# Tuning a helical minibinder against a chitooligosaccharide deacetylase

The surface this binder covers has a greasy side and a more mixed one. The target's N-terminal segment offers a run of leucine, isoleucine, proline and phenylalanine side chains, while the neighboring region presents aromatic rings, arginines and exposed backbone. The target is a chitooligosaccharide deacetylase from Cytophagaceae, and the binder is a 65-residue miniprotein with two helices. All structures and outcomes here are predictions from a structural model, plausible but untested by experiment.

Target sequence: MFIHRLPSLVPAIFPSLIWDKKADAKENQVYFTFDDGPSPEITNFVLEELDKYQAKATFFCIGKNMRLFPDLALTAHAAGHSLGNHTMNHLNAWKVSEDDYRINKQACDEVFLDLDIPSVGFRPPYGRVNRAIIKNATNLGPIFMWSLLTGDYNSTLSHTSITRNCLKNIQAGSIIVFHDSQKAFPHLKVILPEFLAYCYDNGFQLSAL

Starting binder: QRGPMNMDSMIDLLDAKKAELTVQIIADGKTGKISMAEARKRLKQLKQEMKEALAWIRQVKAQPD

Each round makes a few substitutions in the working design, meaning the best one so far, and is judged against it. Target residues are always labeled as such, and all others belong to the binder.

## The target's N-terminal segment

Round 1 pairs Q59E with A62S, and the calculation disfavors the result. Q59, on helix 2, lies against target F2 and I3 and hydrogen bonds to the backbone of target I3. Glutamate keeps only the contact with target F2. An amide can donate a hydrogen bond where a carboxylate cannot, which may explain the drop, since position 62 only grazes target R128 as either alanine or serine.

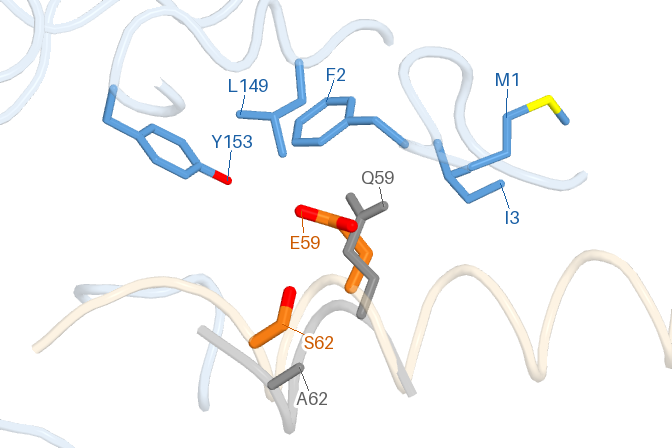
Q59E and A62S, with old side chains in gray, new ones in orange, and target residues including F2, I3 and Y153 in blue. Only one of the repeated predictions is pictured each time, with dashes for its possible hydrogen bonds; the text follows the consensus of the predictions, so the two can differ.

In round 2, L14Q with Q59L scores below the working design. Leucine at 59 still touches target F2 and I3 but cannot make the side-chain hydrogen bond. On helix 1, glutamine at 14 keeps target I13 and loses target L9. Packing alone may be insufficient at 59, though either substitution could carry the cost.

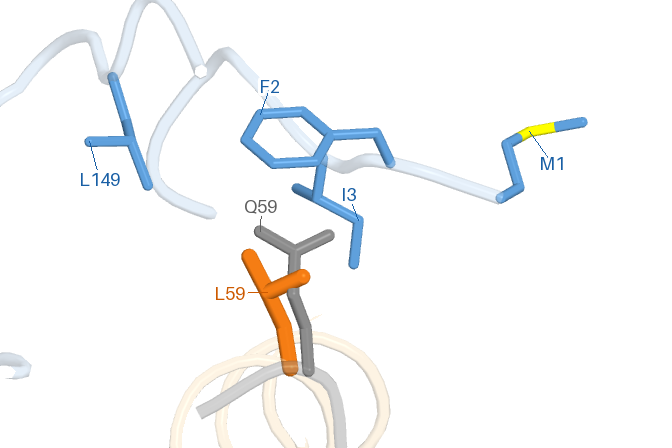
Q59L beside target M1, F2, I3 and L149.

Round 3 tries L14F and E52M, which are predicted to be harmless but bring no clear gain, so neither is kept. The phenylalanine adds target V10 to leucine's contacts with target L9 and I13. Methionine stays on target P7, as glutamate does, and also reaches target I3. Losses elsewhere may offset this packing: G3 gives up its backbone hydrogen bond to target R131, and M10 leaves target W94.

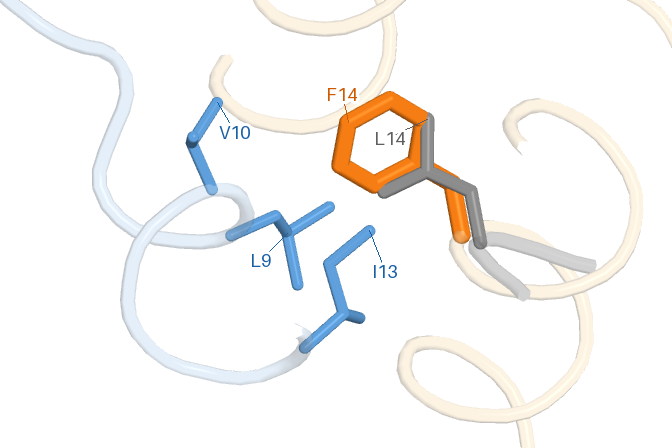
L14F with target L9, V10 and I13.

M5F, E52Y and W56K make up round 4, which scores far below the working design. W56 sits in a hydrophobic pocket formed by target I3, L6, P7, V10, W19 and W146. Lysine finds a hydrogen bond to the target I3 backbone but lies against only target I3 and P7. Replacing a broad ring with a thin, charged chain is the likeliest problem, as tyrosine at 52 retains target P7 and phenylalanine at 5 touches a wider patch than methionine.

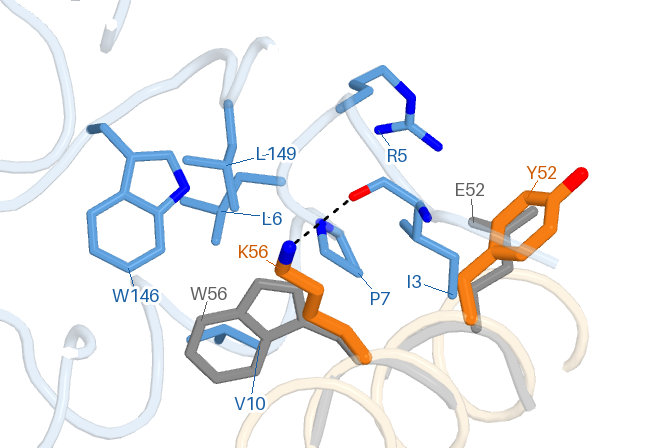
W56K and E52Y among target residues including I3, L6, P7, V10 and W146.

Round 5 combines E49L, E52R and A53M and is strongly disfavored. Leucine at 49 makes firmer contact with target L9. Arginine at 52 trades packing on target P7 for a hydrogen bond to the backbone of target R5, bringing two positive side chains close together. Methionine at 53 spreads from target L9 onto target P7 and V10, while W56 loses target W146. Charge repulsion and crowding beside the tryptophan are both plausible causes.

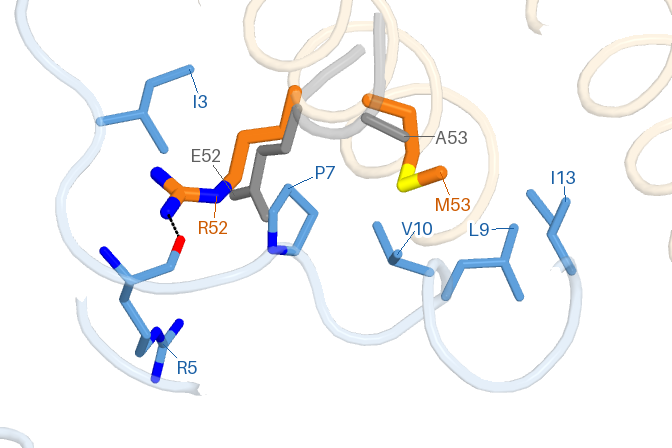
A53M and E52R near target R5, P7, L9 and V10.

## The binder's two ends

For round 6, V60I and D65G leave the ranking about level, and the starting sequence remains the working design. Isoleucine keeps valine's contact with target W94 and its backbone hydrogen bond to target R128, and adds target W146. Glycine at the C-terminus removes salt bridges to target K95 and R128, though its backbone bonds to target N92 and K95. Either those salt bridges are worth little or the new contacts compensate.

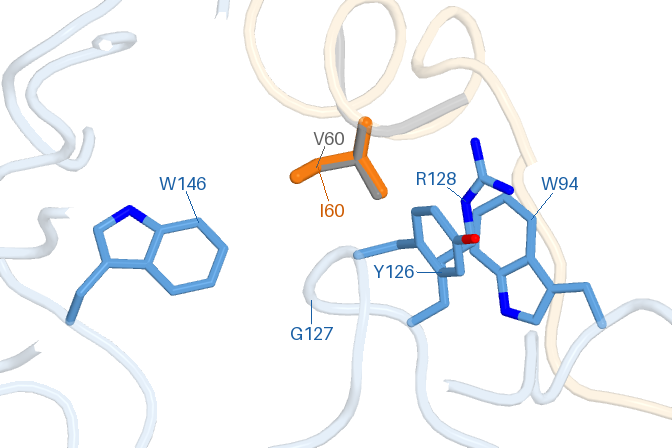
V60I with target W94, R128 and W146.

Round 7 brings M5W, E49Q and M50H, and the set scores above the working design. In the binder's N-terminal loop, methionine touches target V129 and N130, whereas tryptophan also covers target F14, R131 and I134. On helix 2, Q49 settles against target L9 as H50 largely withdraws from it. A flat ring seems well suited to nonpolar side chains and an arginine's hydrocarbon stem, but its contribution is not isolated. All three substitutions are carried forward.

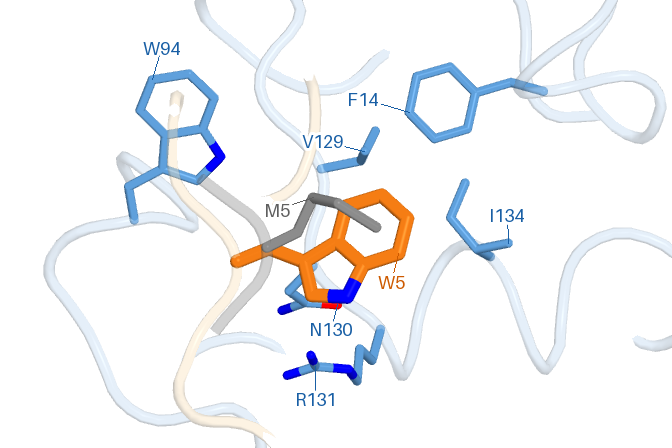
M5W with target F14, V129, N130, R131 and I134.

## The helical faces and their flanking loops

In round 8, L14F returns alongside A55I, and the pair is predicted to be harmful. Phenylalanine again adds target V10, and isoleucine rests on target I3, which alanine hardly reaches. Meanwhile M10 loses target W94 and L46 loses target L9. The added bulk may displace existing contacts even as it makes new ones.

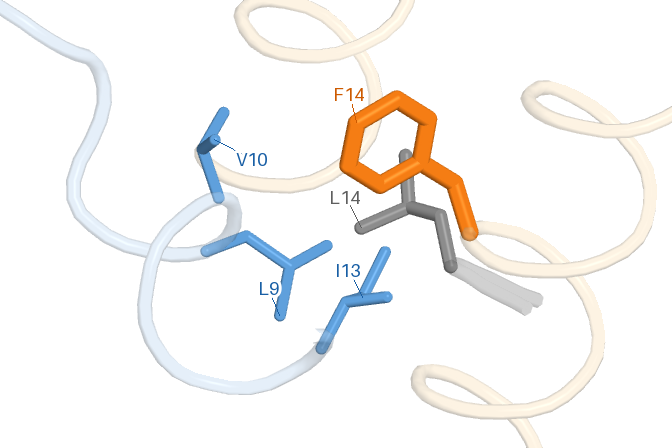
L14F beside target L9, V10 and I13.

Round 9, E52V with A53L, falls far below the working design. Valine adds target I3 to the contact with target P7. Leucine presses against target L9 and V10, which alanine only brushes, and W56 loses target P7 and V10. As in round 5, a larger residue at 53 accompanies a less complete fit for W56, suggesting that alanine leaves room the tryptophan needs.

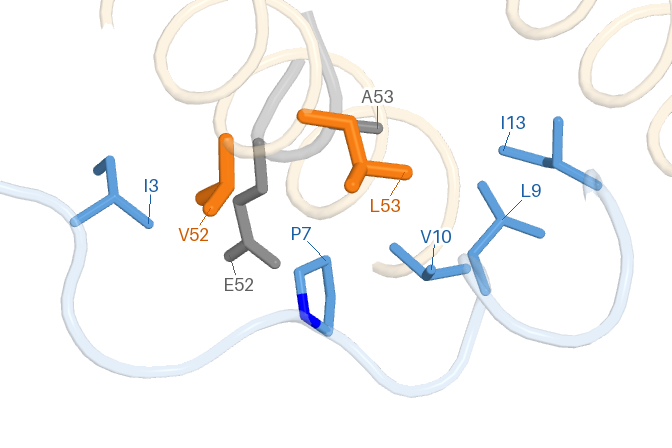
A53L and E52V with target I3, P7, L9 and V10.

Q59H and Q63V come in round 10, and the calculation heavily disfavors them. Histidine makes no lasting contact, giving up target F2 and I3. In the C-terminal loop, valine still touches target Y126, but the hydrogen bonds from position 63 to target Y126 and R128 disappear. D65 also loses its hydrogen bond to target N92 and salt bridge to target R128, so this whole end appears to loosen.

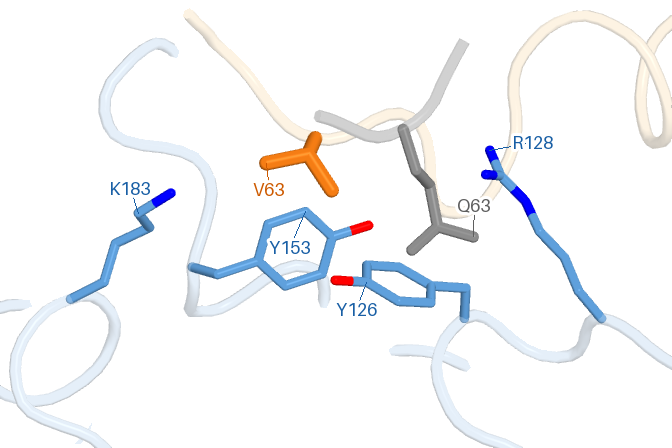
Q63V near target Y126, R128, Y153 and K183.

Round 11 introduces P4E, L46F and A55V, which together score below the working design. Position 4 has no stable target contact before or after, phenylalanine at 46 touches target L9 as leucine does, and valine at 55 gains target I3. These contacts do not explain the decline.

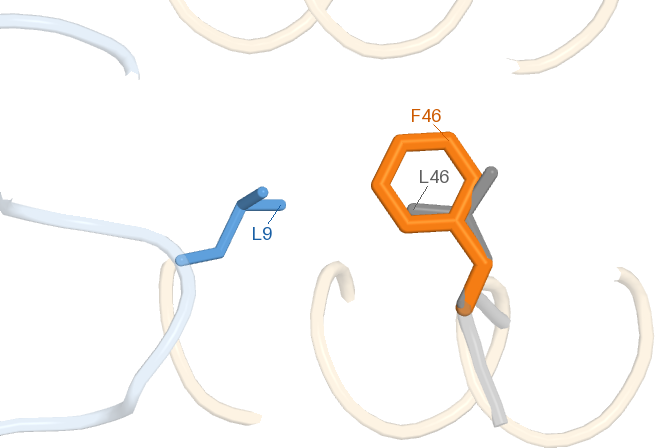
L46F next to target L9.

The substitutions in round 12 are G3E, N6L and W56I, predicted to be very harmful. Isoleucine retains target I3, L6, P7 and W146 but falls short of target V10 and W19, so hydrophobicity without tryptophan's size may not be enough. The N-terminal loop could share the blame: position 3 loses its backbone hydrogen bond to target R131, position 6 loses a faint contact with target W94, and W5 slips off target F14 and I134.

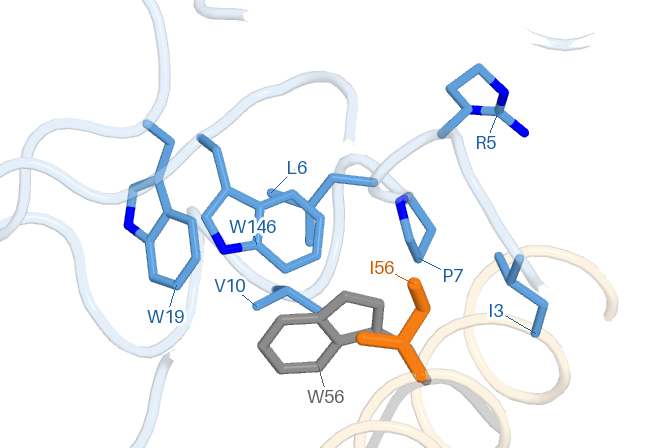
W56I among target I3, L6, P7, V10, W19 and W146.

Round 13 tests M10W with Q63V and comes out about even, leaving the working design unchanged. Tryptophan keeps methionine's contacts with target F14 and W94 and adds target R128 and V129. Valine again loses the hydrogen bond to target Y126, but this time its backbone bond to target R128 survives. That points toward Q59H as the larger problem in round 10, unless M10W is masking a cost here.

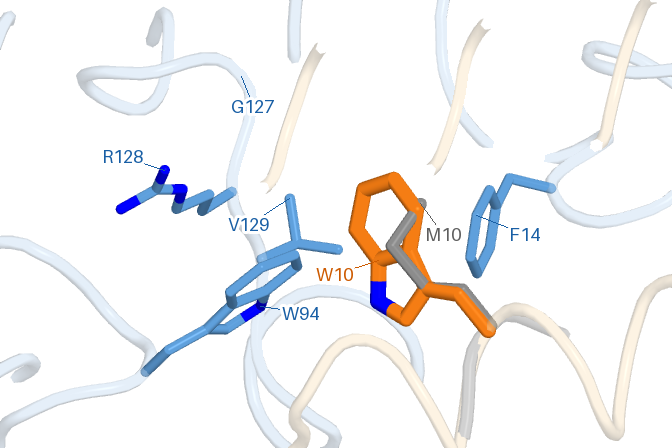
M10W with target F14, W94, R128 and V129.

## Around target R131, R128 and I13

Round 14 makes W5F and L14A, a combination favored by the calculation. Phenylalanine holds target V129, N130, R131 and I134 while releasing target F14. Alanine at 14 keeps target I13 and lets go of target L9, which A53 now contacts. Both side chains shrink, so the gain may reflect easier seating of the helices, although the contacts alone do not establish this. Both enter the working design.

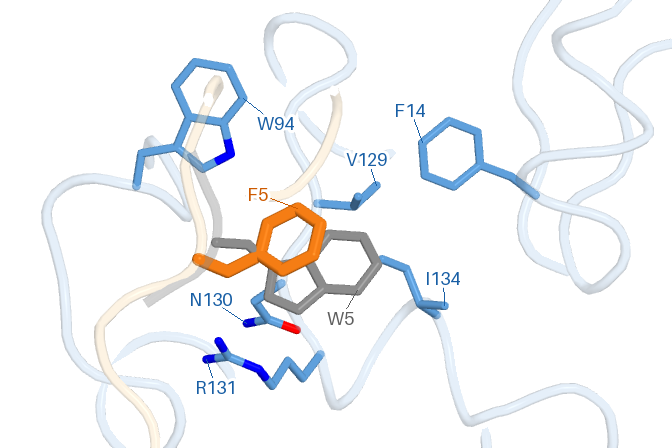
W5F with target F14, V129, N130, R131 and I134.

With R2E, K17G and A55K, round 15 scores far below the working design. Glutamate at 2 turns a like-charge approach to target R131 into a salt bridge, which would ordinarily help. However, glycine at 17 removes lysine's packing against target A12 and I13 and may destabilize helix 1. Lysine at 55, like alanine, only skims target I3. K17G is the leading suspect, and the value of R2E alone remains unknown.

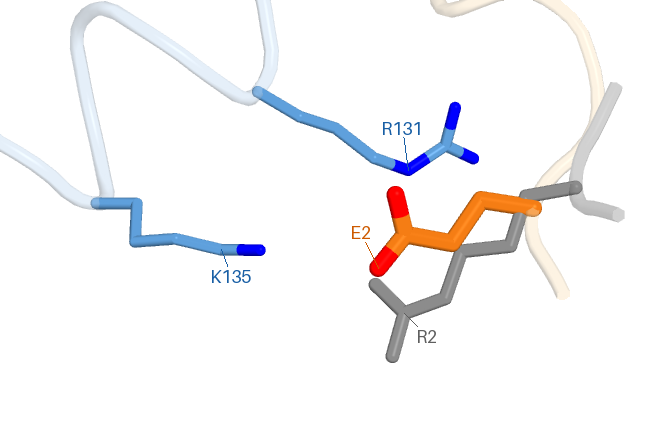
R2E near target R131 and K135.

Round 16 changes the end of helix 2 with V60L and K61G, and is predicted to be helpful. Both positions give up target W94 while keeping their backbone hydrogen bonds to target R128, and leucine now lies against target G127 and W146. Its longer reach may fit this spot better, and glycine, which often ends a helix, may let the backbone accommodate it. The working design takes both.

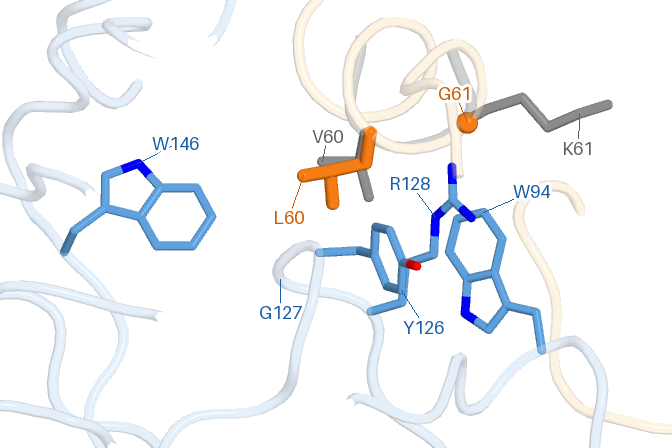
V60L and K61G with target W94, G127, R128 and W146.

In round 17, L13F and A62V make no appreciable difference to the ranking and are not adopted. Phenylalanine keeps leucine's contact with target F14 and adds target I134, while position 62 remains at the fringe of target R128. G3 loses its hydrogen bond to target R131, possibly canceling any benefit from the ring.

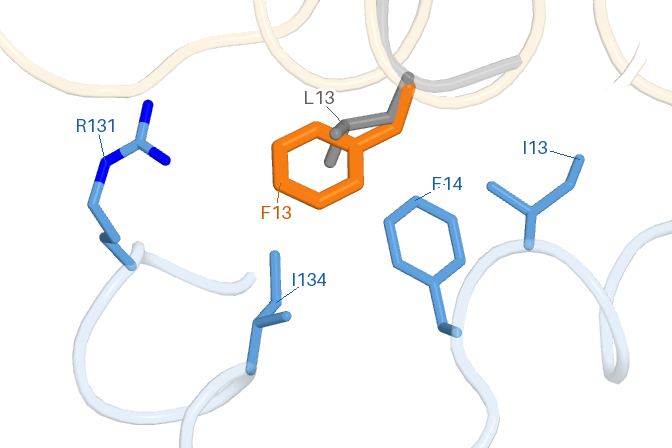
L13F beside target I13, F14, R131 and I134.

## The interface as a whole

The best design is the one from round 16, which scores far above the start and has a confidently predicted interface. Its net substitutions are M5F, L14A, E49Q, M50H, V60L and K61G.

Final binder: QRGPFNMDSMIDLADAKKAELTVQIIADGKTGKISMAEARKRLKQLKQQHKEALAWIRQLGAQPD

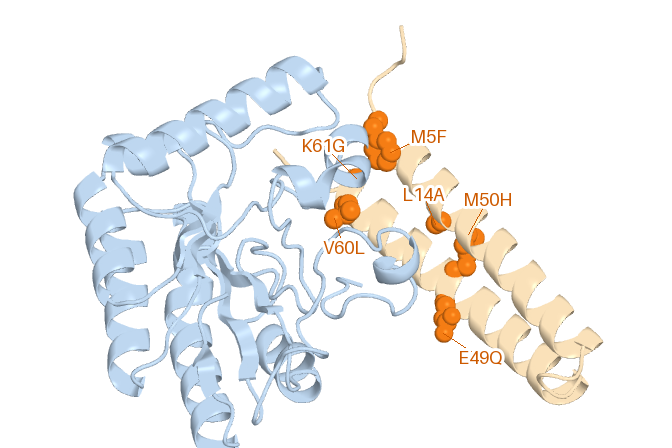
The final complex, with the target in pale blue, the binder in pale orange, and side chains that differ from the start as orange spheres.

Every round changes several residues, so preferences at single positions are inferences. Against the target's N-terminal segment, the predictions favor a tryptophan at 56 to fill the hydrophobic pocket, a small alanine beside it at 53, and a glutamine at 59 to bond to the target I3 backbone. They also favor an aromatic ring at 5 over target V129, N130, R131 and I134, with phenylalanine doing best in combination with alanine at 14. At the end of helix 2, they prefer leucine at 60 against target G127 and W146, paired with glycine at 61. Supporting contacts come from K17 lying along target A12 and I13, and from binder backbone hydrogen bonds to target R128 and R131.

The predictions disfavor designs that shrink or charge position 56, enlarge 53 or 55, replace the amide at 59, or put glycine at 17. A positive charge at 52, near target R5, is also suspect. Larger rings at 10, 13, 14 and 46 bring no net gain in the combinations tried, so added bulk is best reserved for places where it leaves the tryptophan's fit and the backbone hydrogen bonds intact.